Interviewer: What is the target, and where does the binder sit?

Designer: It is the delta subunit of ATP synthase from Pseudomonadota, or possibly one domain of it. A 90-residue helical minibinder covers a mostly helical site that mixes hydrophobic and charged residues. Every structure and binding outcome here is computed, not measured.

Interviewer: The target sequence is: MKKISKAKIAATYANALYQAAVEKNNLERVFSDVRDLLPLVEANPEFAAYMANPLWSDKDKADVLQQVAARAKMDGETLRCLEIVLENRRFAELIQILKAFEHVYYQKKNIVEVEVDSVKPLSAAQDKKLRANLEKSLGRSVVVAYAIKPEILGGLRVRFGSDMIDDTLIHKLNRLEIMMKGE

The starting binder is: MEELREELRRLYRRIQRRAPERFREADRERRRGRGDRRIRFKAKVVARLLILAALIFRRMLRERRYDEETLRELIDYAREGLREVDRDER

Predicted structure:
Amino acid sequence: MKKISKAKIAATYANALYQAAVEKNNLERVFSDVRDLLPLVEANPEFAAYMANPLWSDKDKADVLQQVAARAKMDGETLRCLEIVLENRRFAELIQILKAFEHVYYQKKNIVEVEVDSVKPLSAAQDKKLRANLEKSLGRSVVVAYAIKPEILGGLRVRFGSDMIDDTLIHKLNRLEIMMKGE
Amino acid sequence: MEELREELRRLYRRIQRRAPERFREADRERRRGRGDRRIRFKAKVVARLLILAALIFRRMLRERRYDEETLRELIDYAREGLREVDRDER
């Protein structure tokens, strides 16, 4: 007998939200809500701790969600999803649920998720050039997640979806880095 | 309008500095079996402020989704909440 993983549970919520958002023709608003919420929940662990702590009133928690949604003009399907997560006592999994929704969205939109490690933050100009080069090379739209990794001695490390550093792509990106520094 | 956005930005920064500590205090007391009505209210206000102010600030900078009247309401809401967070209670 196999236990249901947190990843499977998160995917269930994410697919349900995606379907509801498509049905209501509000997908882009829901996606915008998720994109705004995810980094805020990550940056404010006290919020998730409050919502997950059974010692605080469920009525108060629901009121918090409703007030946030109303004043932030959050889409109704986003609020309903958060309310269902609360009702099922899954708020400790909220970050994983929101990440799963972003993944479903990118998959359905044929957007490549790309992770880029760099020694220093890229400038806006460097970011724009990197994104343009990635899209040209891949023939698809991309979304880029940056991380600062001082241990790499220069250049960029690029990962796609699941796993691999591609030497050819690293070569192209190193050439881009040289061009931006040579400005 | 820029004055209102800057004021909300200042309030957001103050909320991010002050509210987490106040929440951790309230949460600790609640977990130890303490938690009068005041502590419950403060925890609720803090949780709301931590997410609401940051969400609004992020959207204000990115999408310009808020008119002047809405910004004034949000500023007043944030000010009242921050006064509650800063209120010295023993």

What happens with alanine 26 to serine plus lysine 44 to glutamine?

Designer: Binder Ala26, in helix 1, grazes target Trp56, while Lys44, in helix 2, forms salt bridges with target Asp60 and Asp63. The mutant comes out far behind the start in the prediction. It cannot be placed reliably; the lost charge may be responsible, but the edits are not separated.

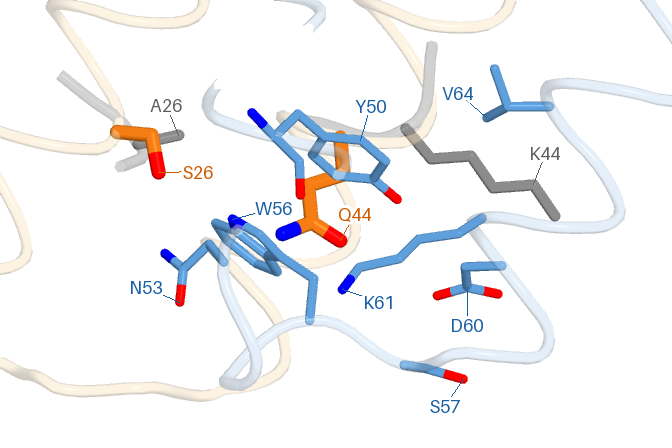
Lysine 44 to glutamine and alanine 26 to serine, overlaid on the earlier pose, with old side chains gray, new ones orange, and target residues including Trp56 and Asp60 blue. Here and below, any dashes link polar atoms that lie close in one sampled model; the discussion ignores those that don't recur across predictions.

Interviewer: And leucine 52 to glutamate with alanine 54 to serine?

Designer: In helix 2, Leu52 rests against target Val68 and Arg71, and Ala54 against Leu40. This pair comes out far ahead and becomes the best design so far. Glu52 keeps Arg71, Ser54 keeps Leu40, and binder Arg48 and Arg59 gain hydrogen bonds to target Gln67 and the Lys73 backbone. An acid plausibly suits the positive Arg71, though neither edit can take sole credit.

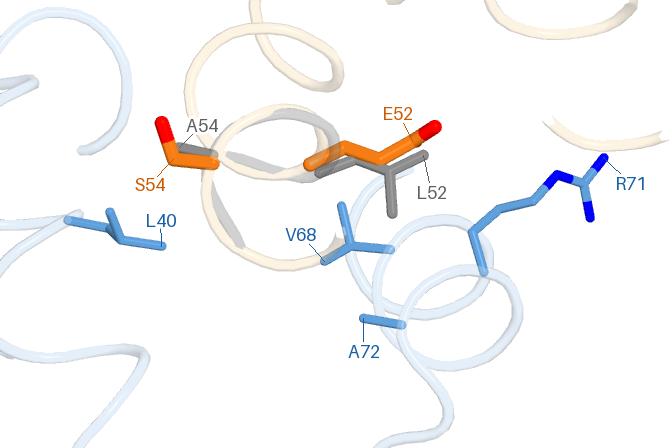
Leucine 52 to glutamate and alanine 54 to serine, with target Leu40, Val68 and Arg71.

Interviewer: What about lysine 44 to alanine?

Designer: That removes the partner of target Asp60 and Asp63, and the prediction puts it far behind the best design so far. Alanine only brushes Tyr50, Asp60 and Val64, suggesting that this acidic patch wants a long, positive side chain.

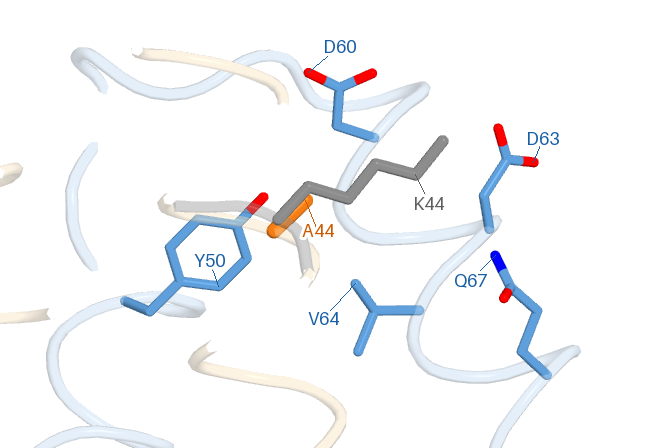
Lysine 44 to alanine, near target Asp60 and Asp63.

Interviewer: Alanine 43 to glycine?

Designer: Ala43, in helix 2, nestles against target Tyr50 and Trp56. Glycine comes out far behind. It hardly reaches either ring, so the methyl group probably fills useful space, and glycine may also loosen the helix.

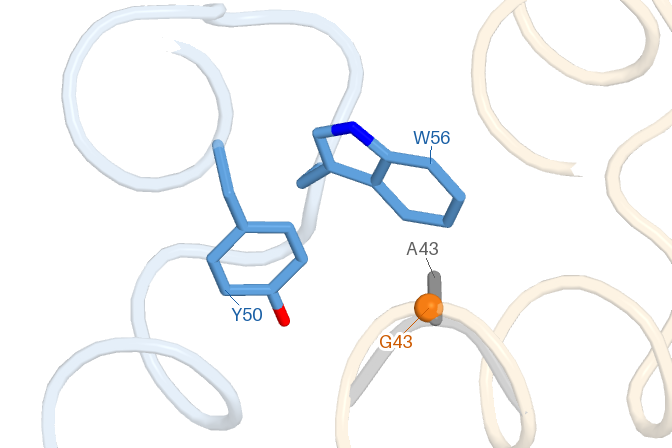
Alanine 43 to glycine, beside target Tyr50 and Trp56.

Interviewer: Serine 54 to glycine?

Designer: Ser54 lies against target Leu40. The mutant comes out ahead, so Gly54 joins Glu52 in the best design so far. Glycine has little contact with Leu40. Perhaps this hydrophobic spot is better without a hydroxyl, but the contacts do not establish why.

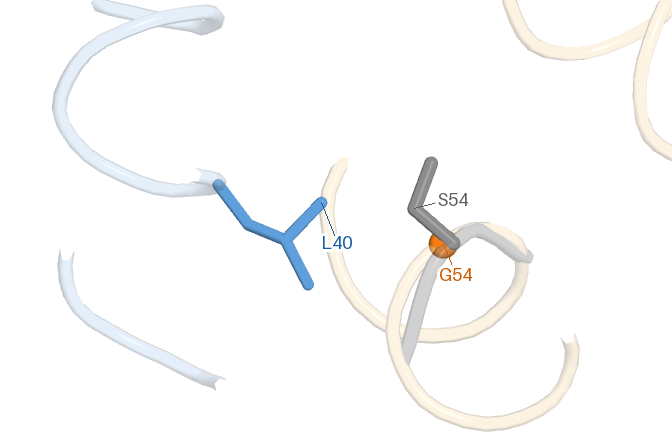
Serine 54 to glycine, beside target Leu40.

Interviewer: How does isoleucine 39 to valine fare?

Designer: Ile39, in helix 2, just skims target Trp56. Valine lands behind in the prediction. It actually makes fuller contact with that ring, which leaves the setback unexplained.

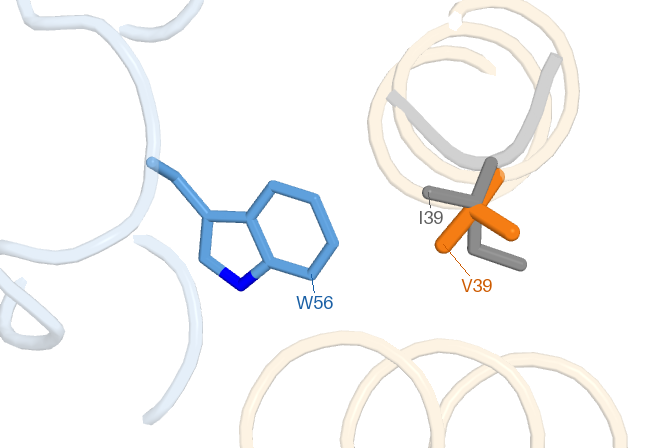
Isoleucine 39 to valine, with target Trp56.

Interviewer: And glutamine 16 to asparagine with arginine 30 to alanine?

Designer: Both sit in helix 1. Gln16 has no lasting target contact, whereas Arg30 lies along target Leu55 and Trp56 and hydrogen bonds to the Leu55 backbone. Together the edits come out behind. Ala30 still touches both residues without that bond, and binder Asp27 loses its bond to Trp56. A looser hold on this target loop could contribute.

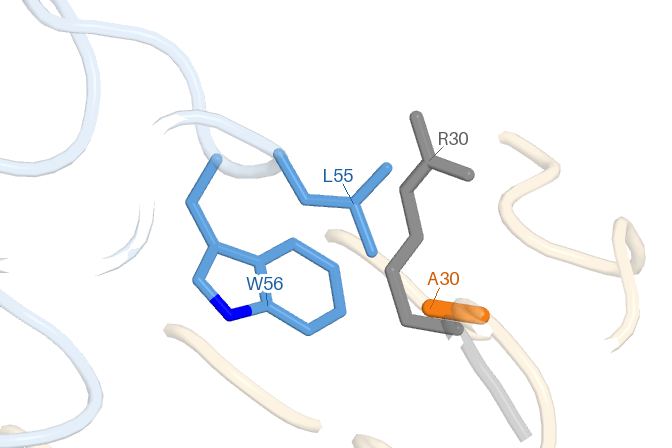
Arginine 30 to alanine, with target Leu55 and Trp56.

Interviewer: What of phenylalanine 23 to arginine plus arginine 62 to serine?

Designer: Phe23, in helix 1, presses on target Glu46 and Tyr50, and Arg62, in helix 2, pairs with Asp36. The prediction leaves this mutant far behind. Arg23 keeps only Glu46, and Ser62 finds no steady partner. Binder Arg24 also loses its salt bridge to Glu46, and Asp27 its bonds to Asn53 and Trp56. Either the missing ring or the missing charge pair could matter.

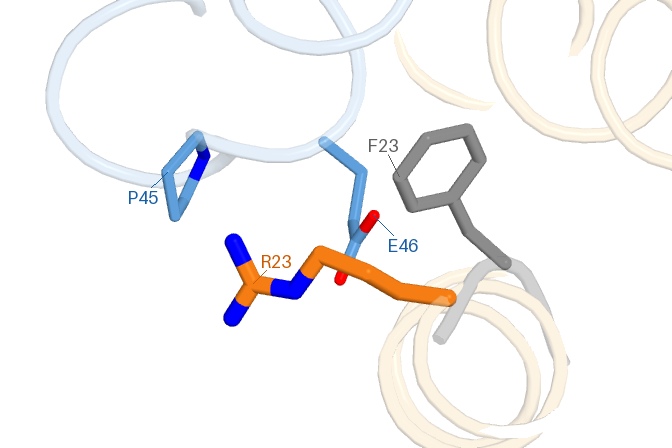
Phenylalanine 23 to arginine near target Pro45 and Glu46, with the old binder overlaid on the new pose.

Interviewer: And phenylalanine 23 to tyrosine with leucine 61 to phenylalanine?

Designer: Phe23 touches target Glu46 and Tyr50, while Leu61, in helix 2, has no regular target contact. This one comes out about level and is not kept. Tyr23 preserves those contacts and hydrogen bonds to Trp56, but binder Asp27 loses its own bond there, possibly an even trade. Phe61 remains unengaged.

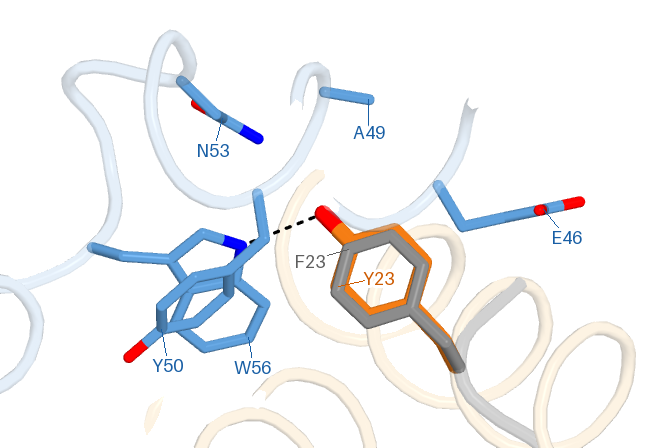
Phenylalanine 23 to tyrosine, among target Glu46, Tyr50 and Trp56.

Interviewer: What about aspartate 27 to alanine together with lysine 44 to alanine?

Designer: Asp27, in helix 1, hydrogen bonds to target Asn53 and Trp56, and Lys44 bridges Asp60 and Asp63. The mutant falls behind in the prediction. Both alanines make only glancing contacts, so the lost polar interactions are the likely cost.

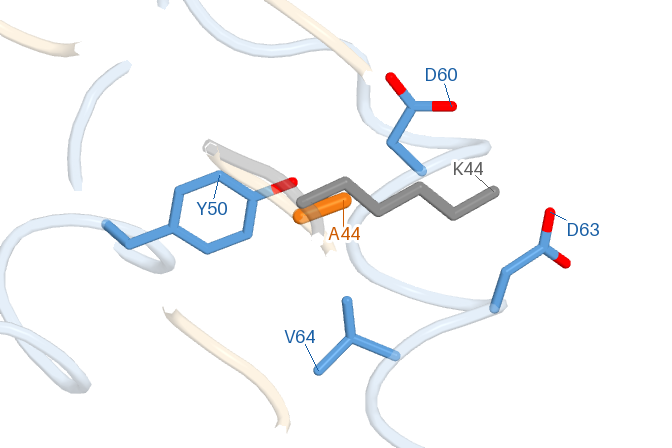
Lysine 44 to alanine, with target Tyr50, Asp60, Asp63 and Val64.

Interviewer: Leucine 50 to phenylalanine with leucine 74 to tyrosine?

Designer: Binder Leu50, in helix 2, fits against target Asn44, Glu46 and Phe47, and Leu74, in helix 3, against Arg71. The pair comes out far behind. Tyr74 retains Arg71, but Phe50 keeps only Asn44. The rigid ring may fit poorly, although the tyrosine could share the blame.

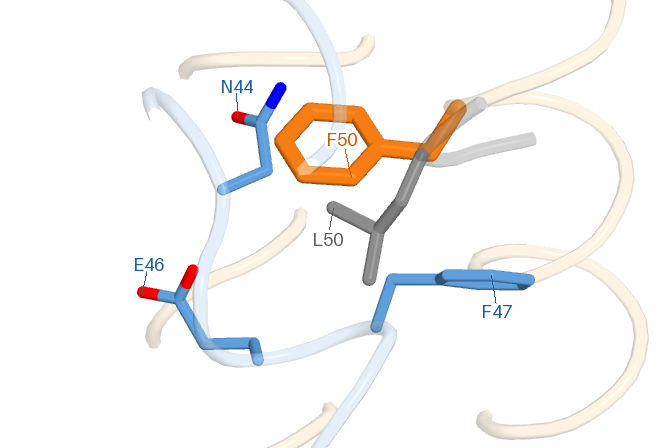
Leucine 50 to phenylalanine, with target Asn44, Glu46 and Phe47.

Interviewer: How about isoleucine 39 to phenylalanine and arginine 59 to proline?

Designer: Ile39 grazes target Trp56. Arg59, in helix 2, forms salt bridges with target Asp33 and Asp36 and hydrogen bonds to the backbone of Ala72 and Lys73. This mutant ends up far behind, with no trustworthy placement. Proline cannot make those bonds and tends to break helices, a plausible cause, but the phenylalanine's share is unknown.

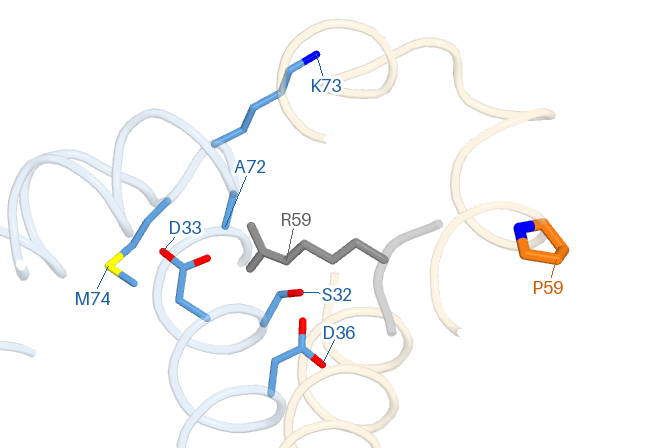
Arginine 59 to proline, overlaid on the earlier pose near target Asp33, Asp36, Ala72 and Lys73.

Interviewer: What does aspartate 27 to alanine do alone?

Designer: It removes the side chain bonded to target Asn53 and Trp56, and comes out far behind. Ala27 holds no steady contact, suggesting that those bonds matter. The contacts do not explain why the setback is smaller when Lys44 is also replaced.

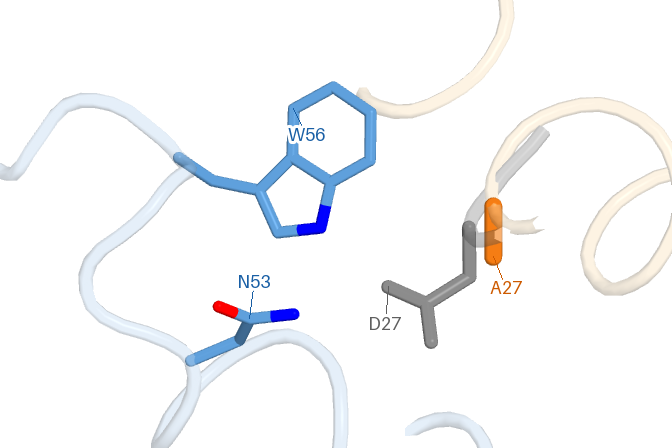
Aspartate 27 to alanine, with target Asn53 and Trp56.

Interviewer: And arginine 48 to methionine with isoleucine 51 to valine?

Designer: In helix 2, Arg48 lies along target Val64 and hydrogen bonds to Gln67, while Ile51 meets Leu40, Val41 and Phe47. The prediction places the mutant far behind. Met48 keeps both neighbours without the bond, and Val51 touches Phe47 and Val68 but gives up Leu40 and Val41. Both the lost bond and poorer hydrophobic filling may contribute.

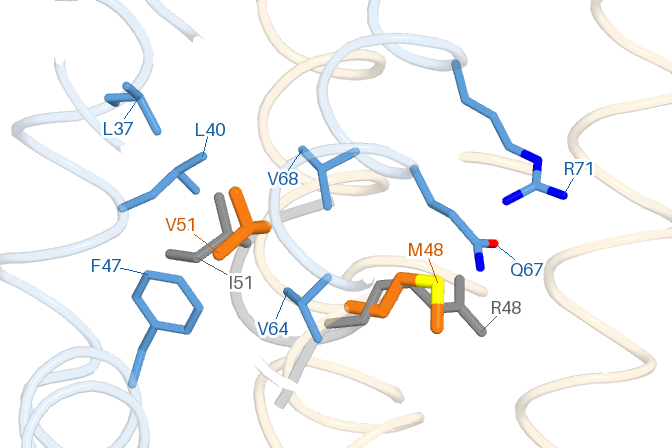
Isoleucine 51 to valine and arginine 48 to methionine, with target Leu40, Phe47, Val64 and Gln67.

Interviewer: Glutamine 16 to asparagine by itself?

Designer: Gln16 has no consistent partner on the target. The edit comes out behind. Asn16 has none either, so the contacts offer no explanation, though asparagine is generally less suited to helices.

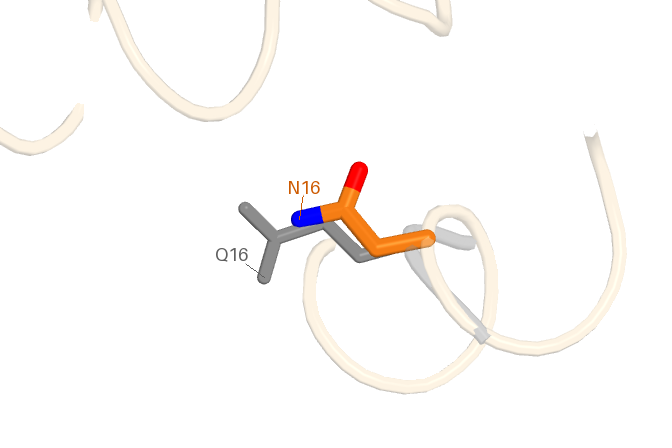
Glutamine 16 to asparagine, with no target residue near enough to draw.

Interviewer: And arginine 30 to alanine by itself?

Designer: Arg30 holds the target loop at Leu55 and Trp56. Alanine comes out far behind, and its complex cannot be modelled with confidence. That suggests the arginine is an anchor, although why it costs less to lose alongside glutamine 16 to asparagine is unclear.

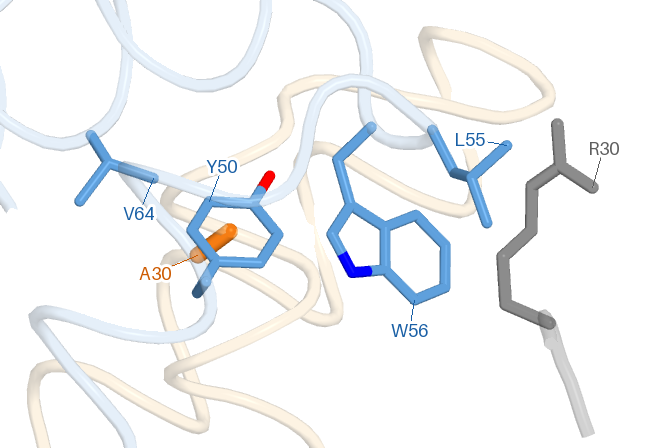
Arginine 30 to alanine, overlaid on the earlier pose near target Leu55 and Trp56.

Interviewer: Which design is best overall?

Designer: The one carrying leucine 52 to glutamate and, by way of serine, alanine 54 to glycine. It comes out far ahead of the start, with a confidently predicted interface in which Glu52 forms a salt bridge with target Arg71.

Its sequence is: MEELREELRRLYRRIQRRAPERFREADRERRRGRGDRRIRFKAKVVARLLIEAGLIFRRMLRERRYDEETLRELIDYAREGLREVDRDER

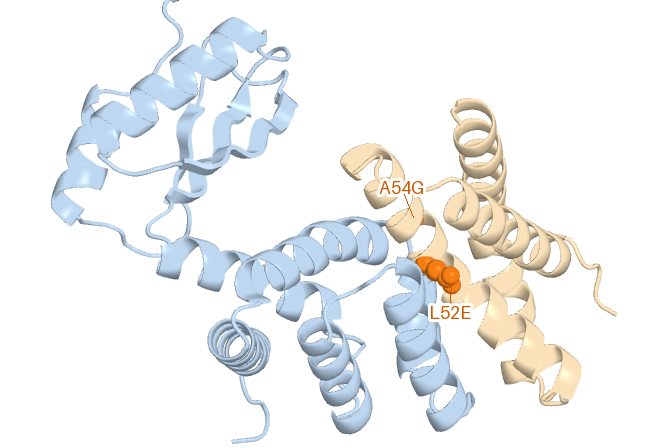
The whole final complex, with the target pale blue, the binder pale orange and side chains that differ from the start as orange spheres.

Interviewer: So what does this target want from a binder?

Designer: In helix 1, the predictions favor Asp27 and Arg30 for hydrogen bonds to the target loop around Trp56, and probably an aromatic ring at 23. In helix 2, they favor alanine at 43 against the target's rings, positive Lys44 facing Asp60 and Asp63, and glycine over serine at 54.

Paired edits point more tentatively to aliphatic Leu50 and Ile51 on the hydrophobic patch, glutamate at 52 beside target Arg71, and arginines at 48, 59 and 62 for polar and acidic partners. The predictions discourage trimming the polar anchors, shortening Gln16 or Ile39, putting glycine at 43 and, probably, putting proline at 59.